The target is a (2Fe-2S) ferredoxin domain-containing protein from Proteocatella.

Target sequence: MVEVVICVGSSCHMKGSYRVVQTFKEMAQEHGVSDKINIKASFCMKNCVNGISTSVDGQLISGVNISNAPDRFLEFILPKAVSDNS

Starting minibinder: SNARMTINALAMAVASGEPVTKKHMRELFLFAFIEYLRDRGLSEKEVRREVRRRGREIAKRVERRYDELMEEAKGMSEKEIEDYFFEKFLEIVN

Backbone model:
Amino acid sequence: MVEVVICVGSSCHMKGSYRVVQTFKEMAQEHGVSDKINIKASFCMKNCVNGISTSVDGQLISGVNISNAPDRFLEFILPKAVSDNS
Amino acid sequence: SNARMTINALAMAVASGEPVTKKHMRELFLFAFIEYLRDRGLSEKEVRREVRRRGREIAKRVERRYDELMEEAKGMSEKEIEDYFFEKFLEIVN
């Protein structure tokens, strides 16, 4: 199970975090990995990077925004979801 | 809708046991109000005017209902919380 945590605090909302959440949910369905991914929302993430604060299995990933969310899913989430399946 | 997606983000936090304060709910409901206006076709100028005109009263309504919304959400699934909070959001902004 891949754990994805996305910041939904006010700063990240202004950057469109709710759109990133929906993109990740939609792409998980499109790639048939919805049962391998657990997407969570948090208000209390340290913002160590530019963009929307996002972690994958506890690892913060940098530069997430509305326009690159599909690429970030393909790069950081999908490989873990498919390699963690049985 | 963008407004519902904004409310879903709040519902996700509540469902996962994340601490959600009055400030968090007030801010997300105000953001949902902005998205609600955009969903209805208002221009950015019109949205700014409506937020200036109504934002404080909406924030007060959210704060007055915070305890009720959090108590009722106990034991609900994320989808149930989203539906419940969106229903209450519509009451607050209309």
């Amino acid at each position: 199970m891949v754990e994805v945590v996305i910041c939904v605090g006010s700063s990240c909302h202004m950057k469109g975090s709710y759109r990133v959440v929906q993109t990740f949910k939609e792409m998980a369905q499109e790639h048939g990995v919805s049962d391998k991914i657990n997407i969570k929302a948090s208000f209390c993430m340290k913002n160590c990077v530019n963009g929307i604060s996002t972690s994958v299995d506890g690892q913060l990933i940098s530069g997430v925004n509305i326009s690159n969310a599909p690429d970030r899913f393909l790069e950081f989430i999908l490989p873990k979801a498919v390699s963690d399946n049985s | 809708s963008n407004a519902r997606m904004t409310i879903n983000a709040l519902a996700m936090a509540v469902a996962s046991g994340e601490p959600v304060t009055k400030k968090h709910m007030r801010e997300l409901f105000l953001f949902a109000f902005i998205e609600y206006l955009r969903d209805r076709g208002l221009s950015e100028k019109e949205v700014r005017r409506e937020v200036r005109r109504r934002g404080r009263e909406i924030a007060k309504r959210v704060e007055r209902r915070y305890d009720e919304l959090m108590e009722e959400a106990k034991g609900m699934s994320e989808k149930e919380i989203e539906d419940y909070f969106f229903e209450k959001f519509l009451e607050i902004v209309n």

Every structure and every verdict on binding here comes from computation, not from experiment.

The first step is H24F, in the binder's second helix, where the histidine rests against the target's F43. How would you characterise its effect on binding? Unfavourable: predicted binding suffers, and the starting design remains the parent. The mutant has no reliably modelled position on the target, so its contacts cannot tell us why. Phenylalanine keeps a ring but gives up histidine's polar nitrogens, which may matter here.

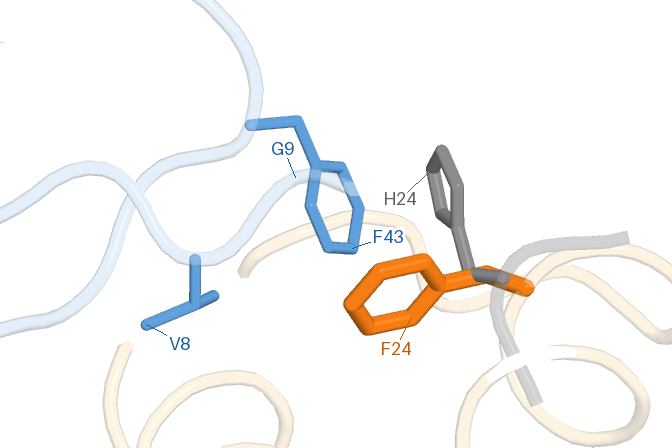
H24F near the target's V8, G9 and F43, with the old side chain in gray, the new one in orange and target residues in blue. These views use one predicted model apiece and draw its polar contacts as dashes; some don't hold up in repeat predictions, and the text doesn't count them.

One turn along that helix, L28 also lies against the target's F43. Does L28K strengthen binding? Yes, the model says it does, and this design becomes the parent. The lysine keeps the F43 contact, leans on the target's V8, and hydrogen bonds to both the V8 backbone and the target's H13. The binder's A13 also gains contact with the target's A41. Lysine probably suits the site because its carbon chain can stand in for leucine while its amino tip reaches polar partners.

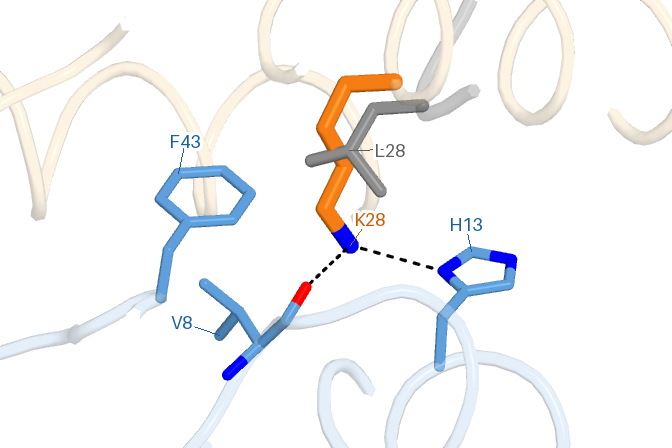
L28K with the target's V8, H13 and F43.

In the binder's first helix, S16 touches the target's K40. Suppose S16N were present: would we have a poorer binder? No, it is predicted to be about as good as before, and the parent stands. Asparagine touches the same lysine and adds no new bond, so the two small polar residues seem to do the same job.

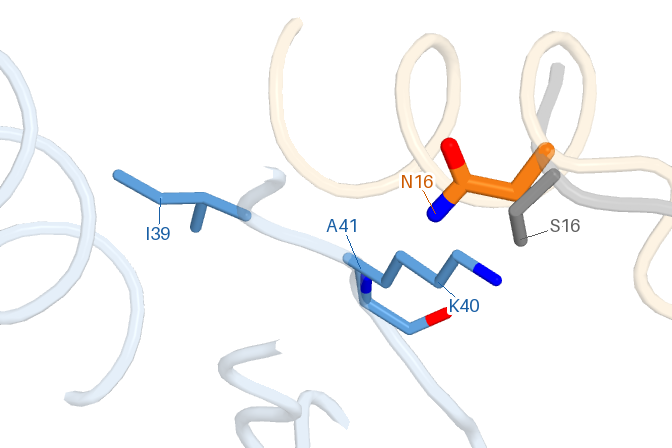
S16N beside the target's I39, K40 and A41.

The next step pairs M12E with F31L. In the first helix, M12 nestles among the target's V21, K25, I39, K40 and A41, while F31 in the second covers the target's S10, H13 and M14. Should this pair be avoided? Yes, predicted binding drops sharply, and neither mutation is kept. The complex can no longer be modelled with confidence. A charge in a largely hydrophobic site could be responsible, as could the loss of a broad ring, but this step cannot separate them.

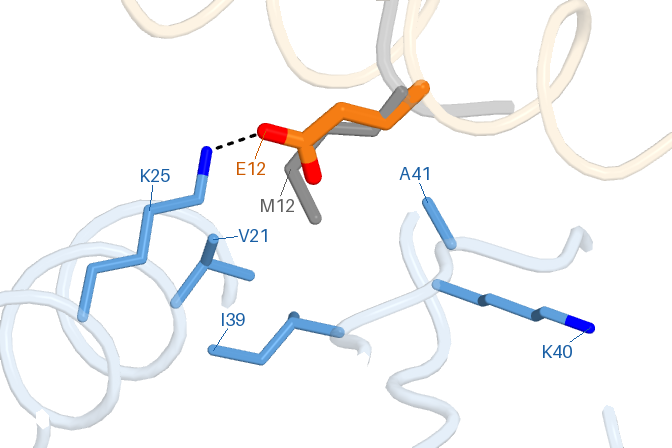
M12E with the target's V21, K25, I39, K40 and A41.

Return to the binder's H24 and its contact with the target's F43. Is H24A likely to make the binder stickier? No, it is predicted to be less sticky than the parent, so histidine stays. Alanine still touches F43, though a methyl group offers much less surface than a ring. Since phenylalanine also lost ground, size alone is unlikely to be the whole story.

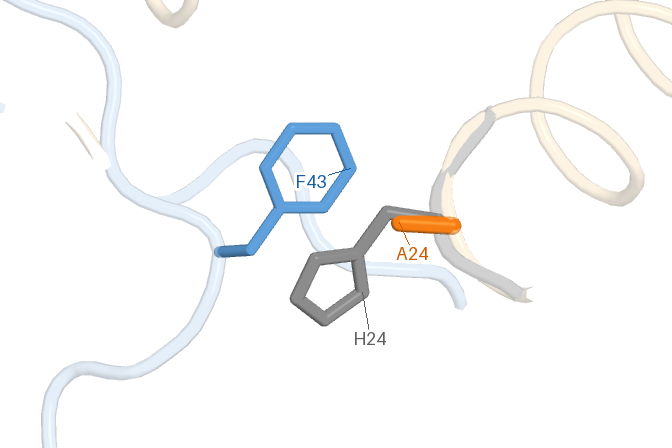
H24A beside the target's F43.

Early in the first helix, T6 sits against the target's H13. What does T6V do to binding? The effect is favourable: predicted binding improves, and we have a new parent. Valine holds on to H13 and also meets the target's Y18, while the binder's N2 loses its contact with that tyrosine. The mutation trades a hydroxyl for a methyl with little change in shape, which plausibly gives the two target rings a better nonpolar neighbour.

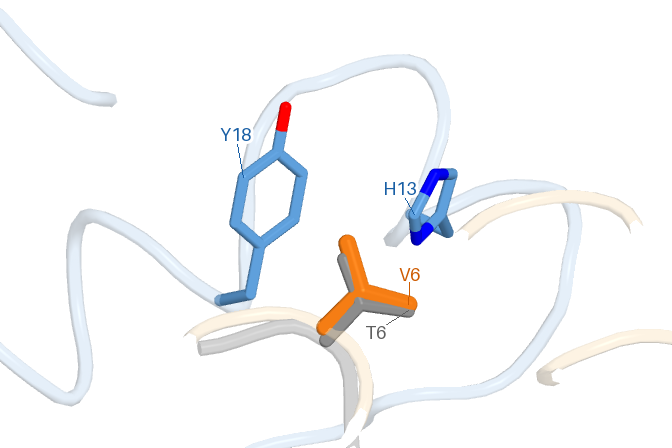
T6V with the target's H13 and Y18.

V20, in the loop between the binder's first two helices, is another neighbour of the target's F43. Does V20I tighten the interaction? No, computed binding stays about the same, and the parent keeps its valine. Isoleucine makes the same contact, and the binder's E18 picks up a hydrogen bond to the F43 backbone. Neither that bond nor the extra carbon brings an evident gain.

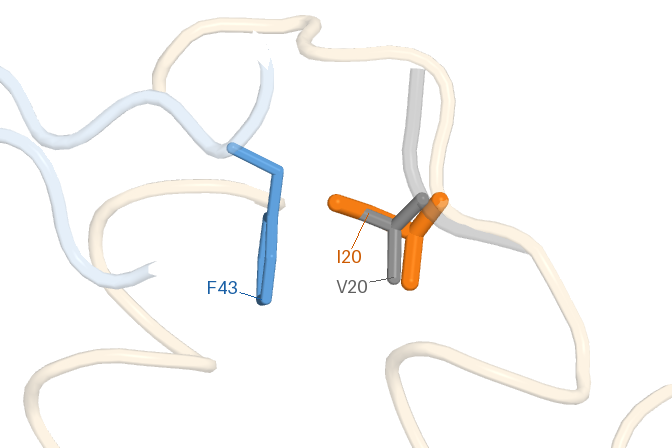
V20I beside the target's F43.

Next door in the loop, P19 only grazes the target's F43. If we make P19V, is the binder any poorer? No, predicted binding is much as it was, and the parent is unchanged. Valine has no lasting contact with the target. The position appears to lie at the fringe of the interface, with little to lose.

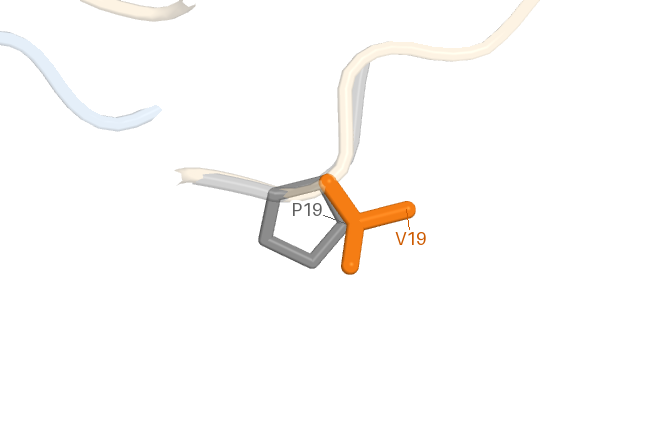
P19V, with no target residue close enough to be drawn.

Now take M5L and A9V together, both in the first helix. M5 touches the target's Q22, and A9 touches the target's V8. Are these mutations to be avoided? No, they boost predicted binding, and both pass into the new parent. The binder's L5 keeps Q22 and adds the target's Y18, while V9 spreads across the target's V8, Y18 and V21. A hydrogen bond from the binder's N8 to Q22 is lost. Fuller hydrophobic coverage around Y18 is a reasonable explanation, though we cannot assign the gain to either mutation alone.

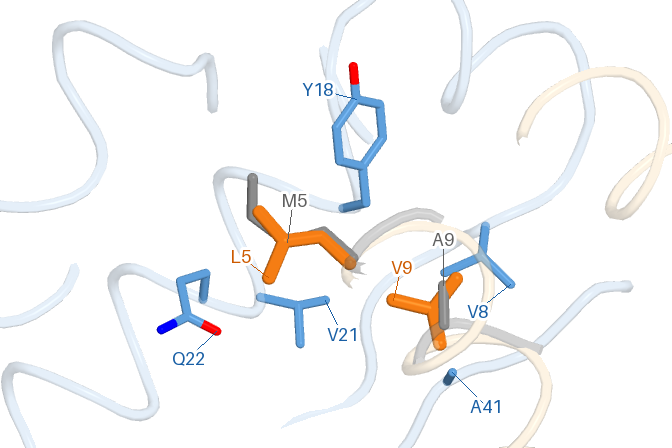
A9V and M5L with the target's V8, Y18, V21, Q22 and A41.

Consider L10E with E27A. L10, in the first helix, presses against the target's F43, and E27, in the second, hydrogen bonds to the target's S10. Would you expect a stickier binder? No, the prediction is for a far less sticky one, and the parent stands. The new glutamate hardly reaches F43, and the alanine makes no consistent target contact. The binder's K28 also loses its nonpolar contacts with V8 and F43, although E18 gains one with the target's A41. A charge may disrupt the hydrophobic cluster around F43, but the lost S10 bond could contribute too.

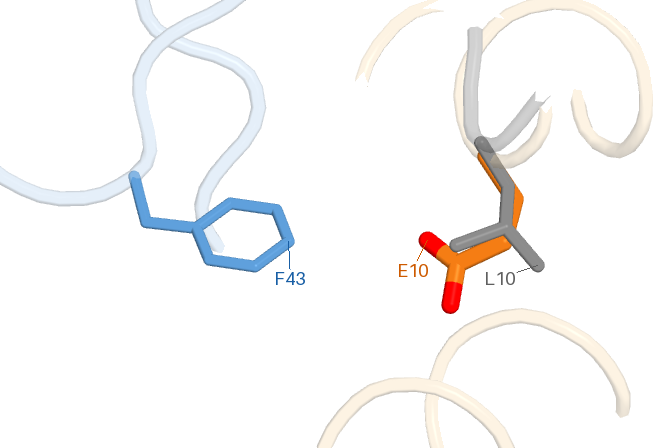
L10E beside the target's F43.

The binder's F31 lies across the target's S10, H13 and M14. How does F31Y affect binding? It is neutral: predicted binding is essentially unaltered, so the parent keeps phenylalanine. Tyrosine preserves those contacts and adds a hydrogen bond to S10. The shared ring probably does the work, with the hydroxyl gaining about as much as it gives up in leaving water.

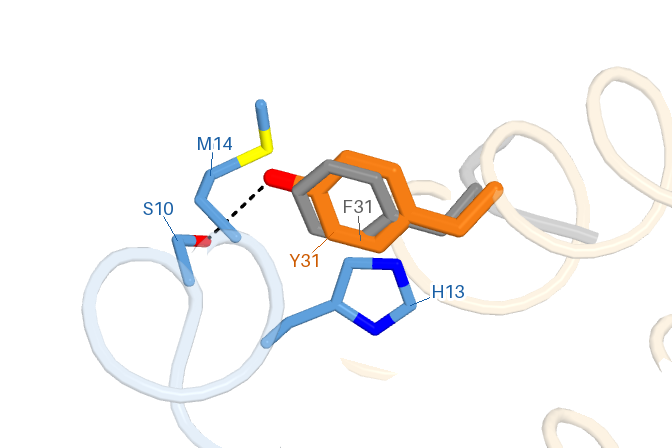
F31Y with the target's S10, H13 and M14.

Staying in the second helix, combine F31L with E35L. F31 covers the same S10, H13 and M14 patch, and E35 hydrogen bonds to the target's Y18. Does this pair strengthen binding? No, modelled binding gets much weaker, and both mutations are dropped. L31 touches H13 and Y18 but leaves S10 and M14, while L35 rests on Y18 without the hydrogen bond. Further away, the binder's V9 loses the target's V21, and L10 loses F43. Those distant losses suggest that the binder sits differently, though either mutation could be the cause.

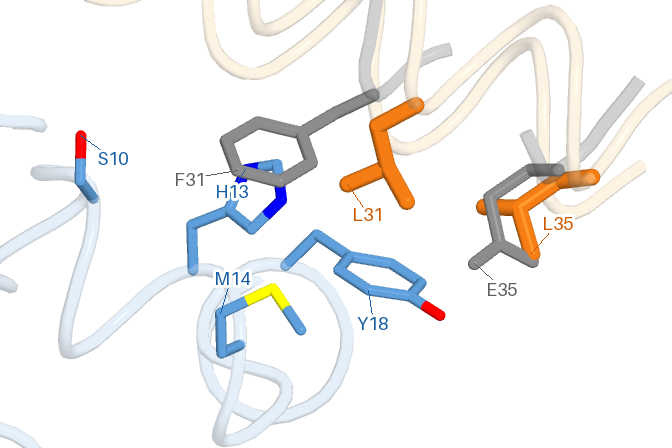
F31L and E35L with the target's S10, H13, M14 and Y18.

Imagine H24V, putting a branched side chain where the binder's histidine meets the target's F43. Would that make a poorer binder? Yes, a poorer one by prediction, and the parent is retained. Valine still touches F43, and the binder's E18 now does too. However, L10 loses F43, and K28 loses both its nonpolar contact with the target's V8 and its hydrogen bond to H13. Histidine may help its neighbours settle in a way that the nonpolar replacements do not.

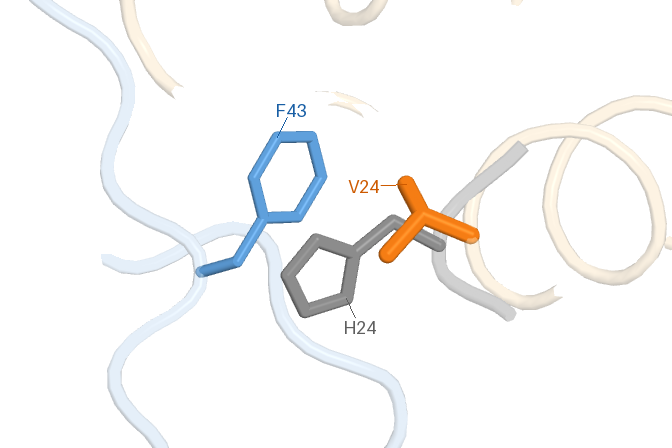
H24V beside the target's F43.

Now take M12E by itself, at the methionine lodged among the target's V21, K25, I39, K40 and A41. Should we steer clear of it? Yes, predicted binding falls steeply, and methionine stays. Glutamate touches K25 and forms a salt bridge with it, but abandons the rest of the site, and the binder's L5 slips off the target's Y18. The nearby lysines make an acid look attractive, yet the site seems to need a long hydrophobic side chain. This mutation alone is enough for a large loss, so its earlier pairing with F31L tells us little about that leucine.

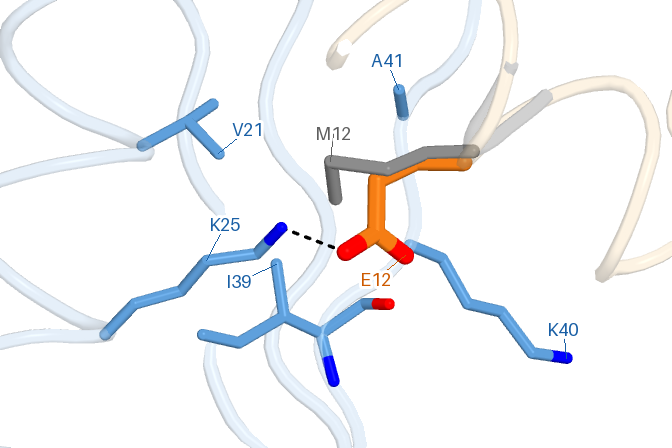
M12E on its own, with the target's V21, K25, I39, K40 and A41.

The next step introduces V9S and F31S. The binder's V9 touches the target's V8, Y18 and V21, and F31 touches the target's S10, H13 and M14. Is the result likely to be stickier? No, it is expected to be much less sticky, and the parent carries on. S9 retains only V8, and S31 only H13. Small polar side chains probably leave both patches poorly covered, though the share due to each is unknown.

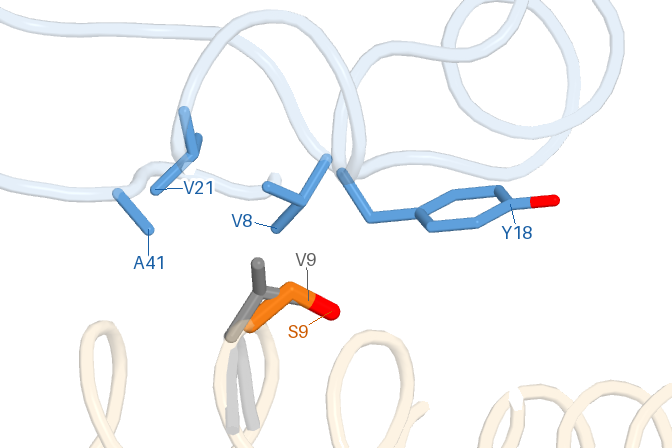
V9S with the target's V8, Y18, V21 and A41.

In the second helix, E27 hydrogen bonds to the target's S10, and E35 to the target's Y18. What is the effect of E27N together with E35S? Favourable: binding is predicted to improve, and this design becomes the parent. Yet N27 only brushes S10, and S35 has no persistent target contact, so the contacts do not explain the gain. Perhaps holding charged groups at the interface cost more than their hydrogen bonds repaid. Neither mutation was tested alone, but the pair shows that these bonds are dispensable in the model.

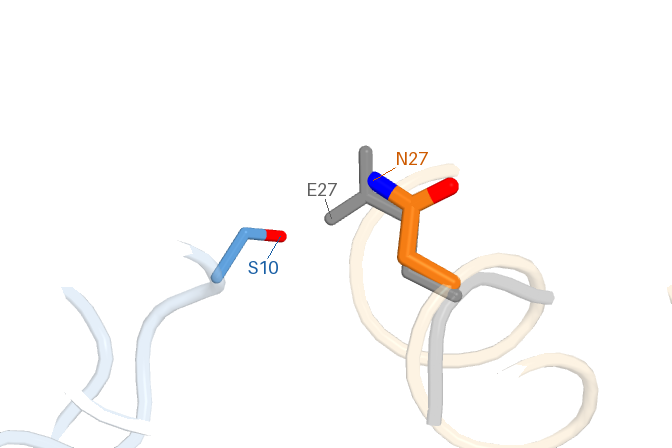
E27N beside the target's S10.

With H24Y, a ring bearing a hydroxyl replaces the binder's histidine against the target's F43. Does it strengthen binding? No, predicted binding is far weaker, and the parent stands. Tyrosine keeps F43 and hydrogen bonds to the target's V8 backbone, while the binder's K28 loses its own bond to that backbone. The binder's S16 and E18 gain hydrogen bonds to the backbones of A41 and F43, and E18 also leans on F43, but L10 loses F43 and M12 loses K25. The longer ring may displace the lysine and shift the binder. Across all the replacements, histidine's particular mix of size and polarity seems to fit best.

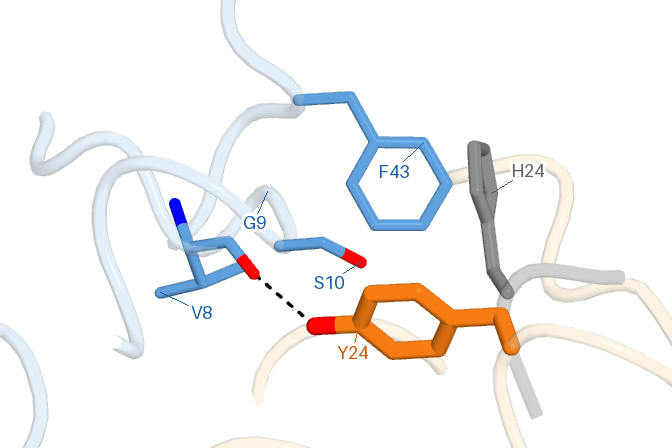
H24Y with the target's V8, G9, S10 and F43.

The best design overall carries M5L, T6V, A9V, E27N, L28K and E35S. It has a confidently modelled interface and is predicted to bind far better than the starting design.

Final sequence: SNARLVINVLAMAVASGEPVTKKHMRNKFLFAFISYLRDRGLSEKEVRREVRRRGREIAKRVERRYDELMEEAKGMSEKEIEDYFFEKFLEIVN

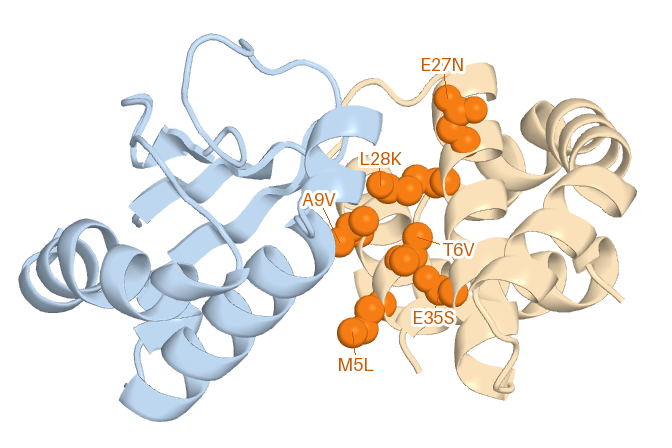
The whole final complex, with the target in pale blue, the binder in pale orange and the side chains that differ from the start as orange spheres.

So what does this target want from a binder? The predictions favour a hydrophobic face on the first helix. L5 and the valines at positions 6 and 9 cover the target's V8, H13, Y18, V21 and Q22, while the long, uncharged M12 fills the site beside V21, I39 and A41. At the edge, the binder's N8 and E78 supply a hydrogen bond and a salt bridge to the target's K25.

Around the target's F43, they favour the nonpolar L10, A13 and V20, along with histidine at position 24 and a lysine at 28 that can reach the V8 backbone and H13. Position 31 does well with phenylalanine or tyrosine over the target's S10, H13 and M14. Asparagine at 27 and serine at 35 are preferred, as a pair, to the glutamates, and positions 16, 19 and 20 tolerate the modest changes tried.

The predictions argue against glutamate at position 12 and against every tested replacement of H24. They also caution against a charge at position 10 or smaller side chains at 9 and 31, though that evidence comes from paired mutations. Here, a new hydrogen bond or salt bridge is no assurance of better predicted binding, especially when it comes at the expense of hydrophobic contact.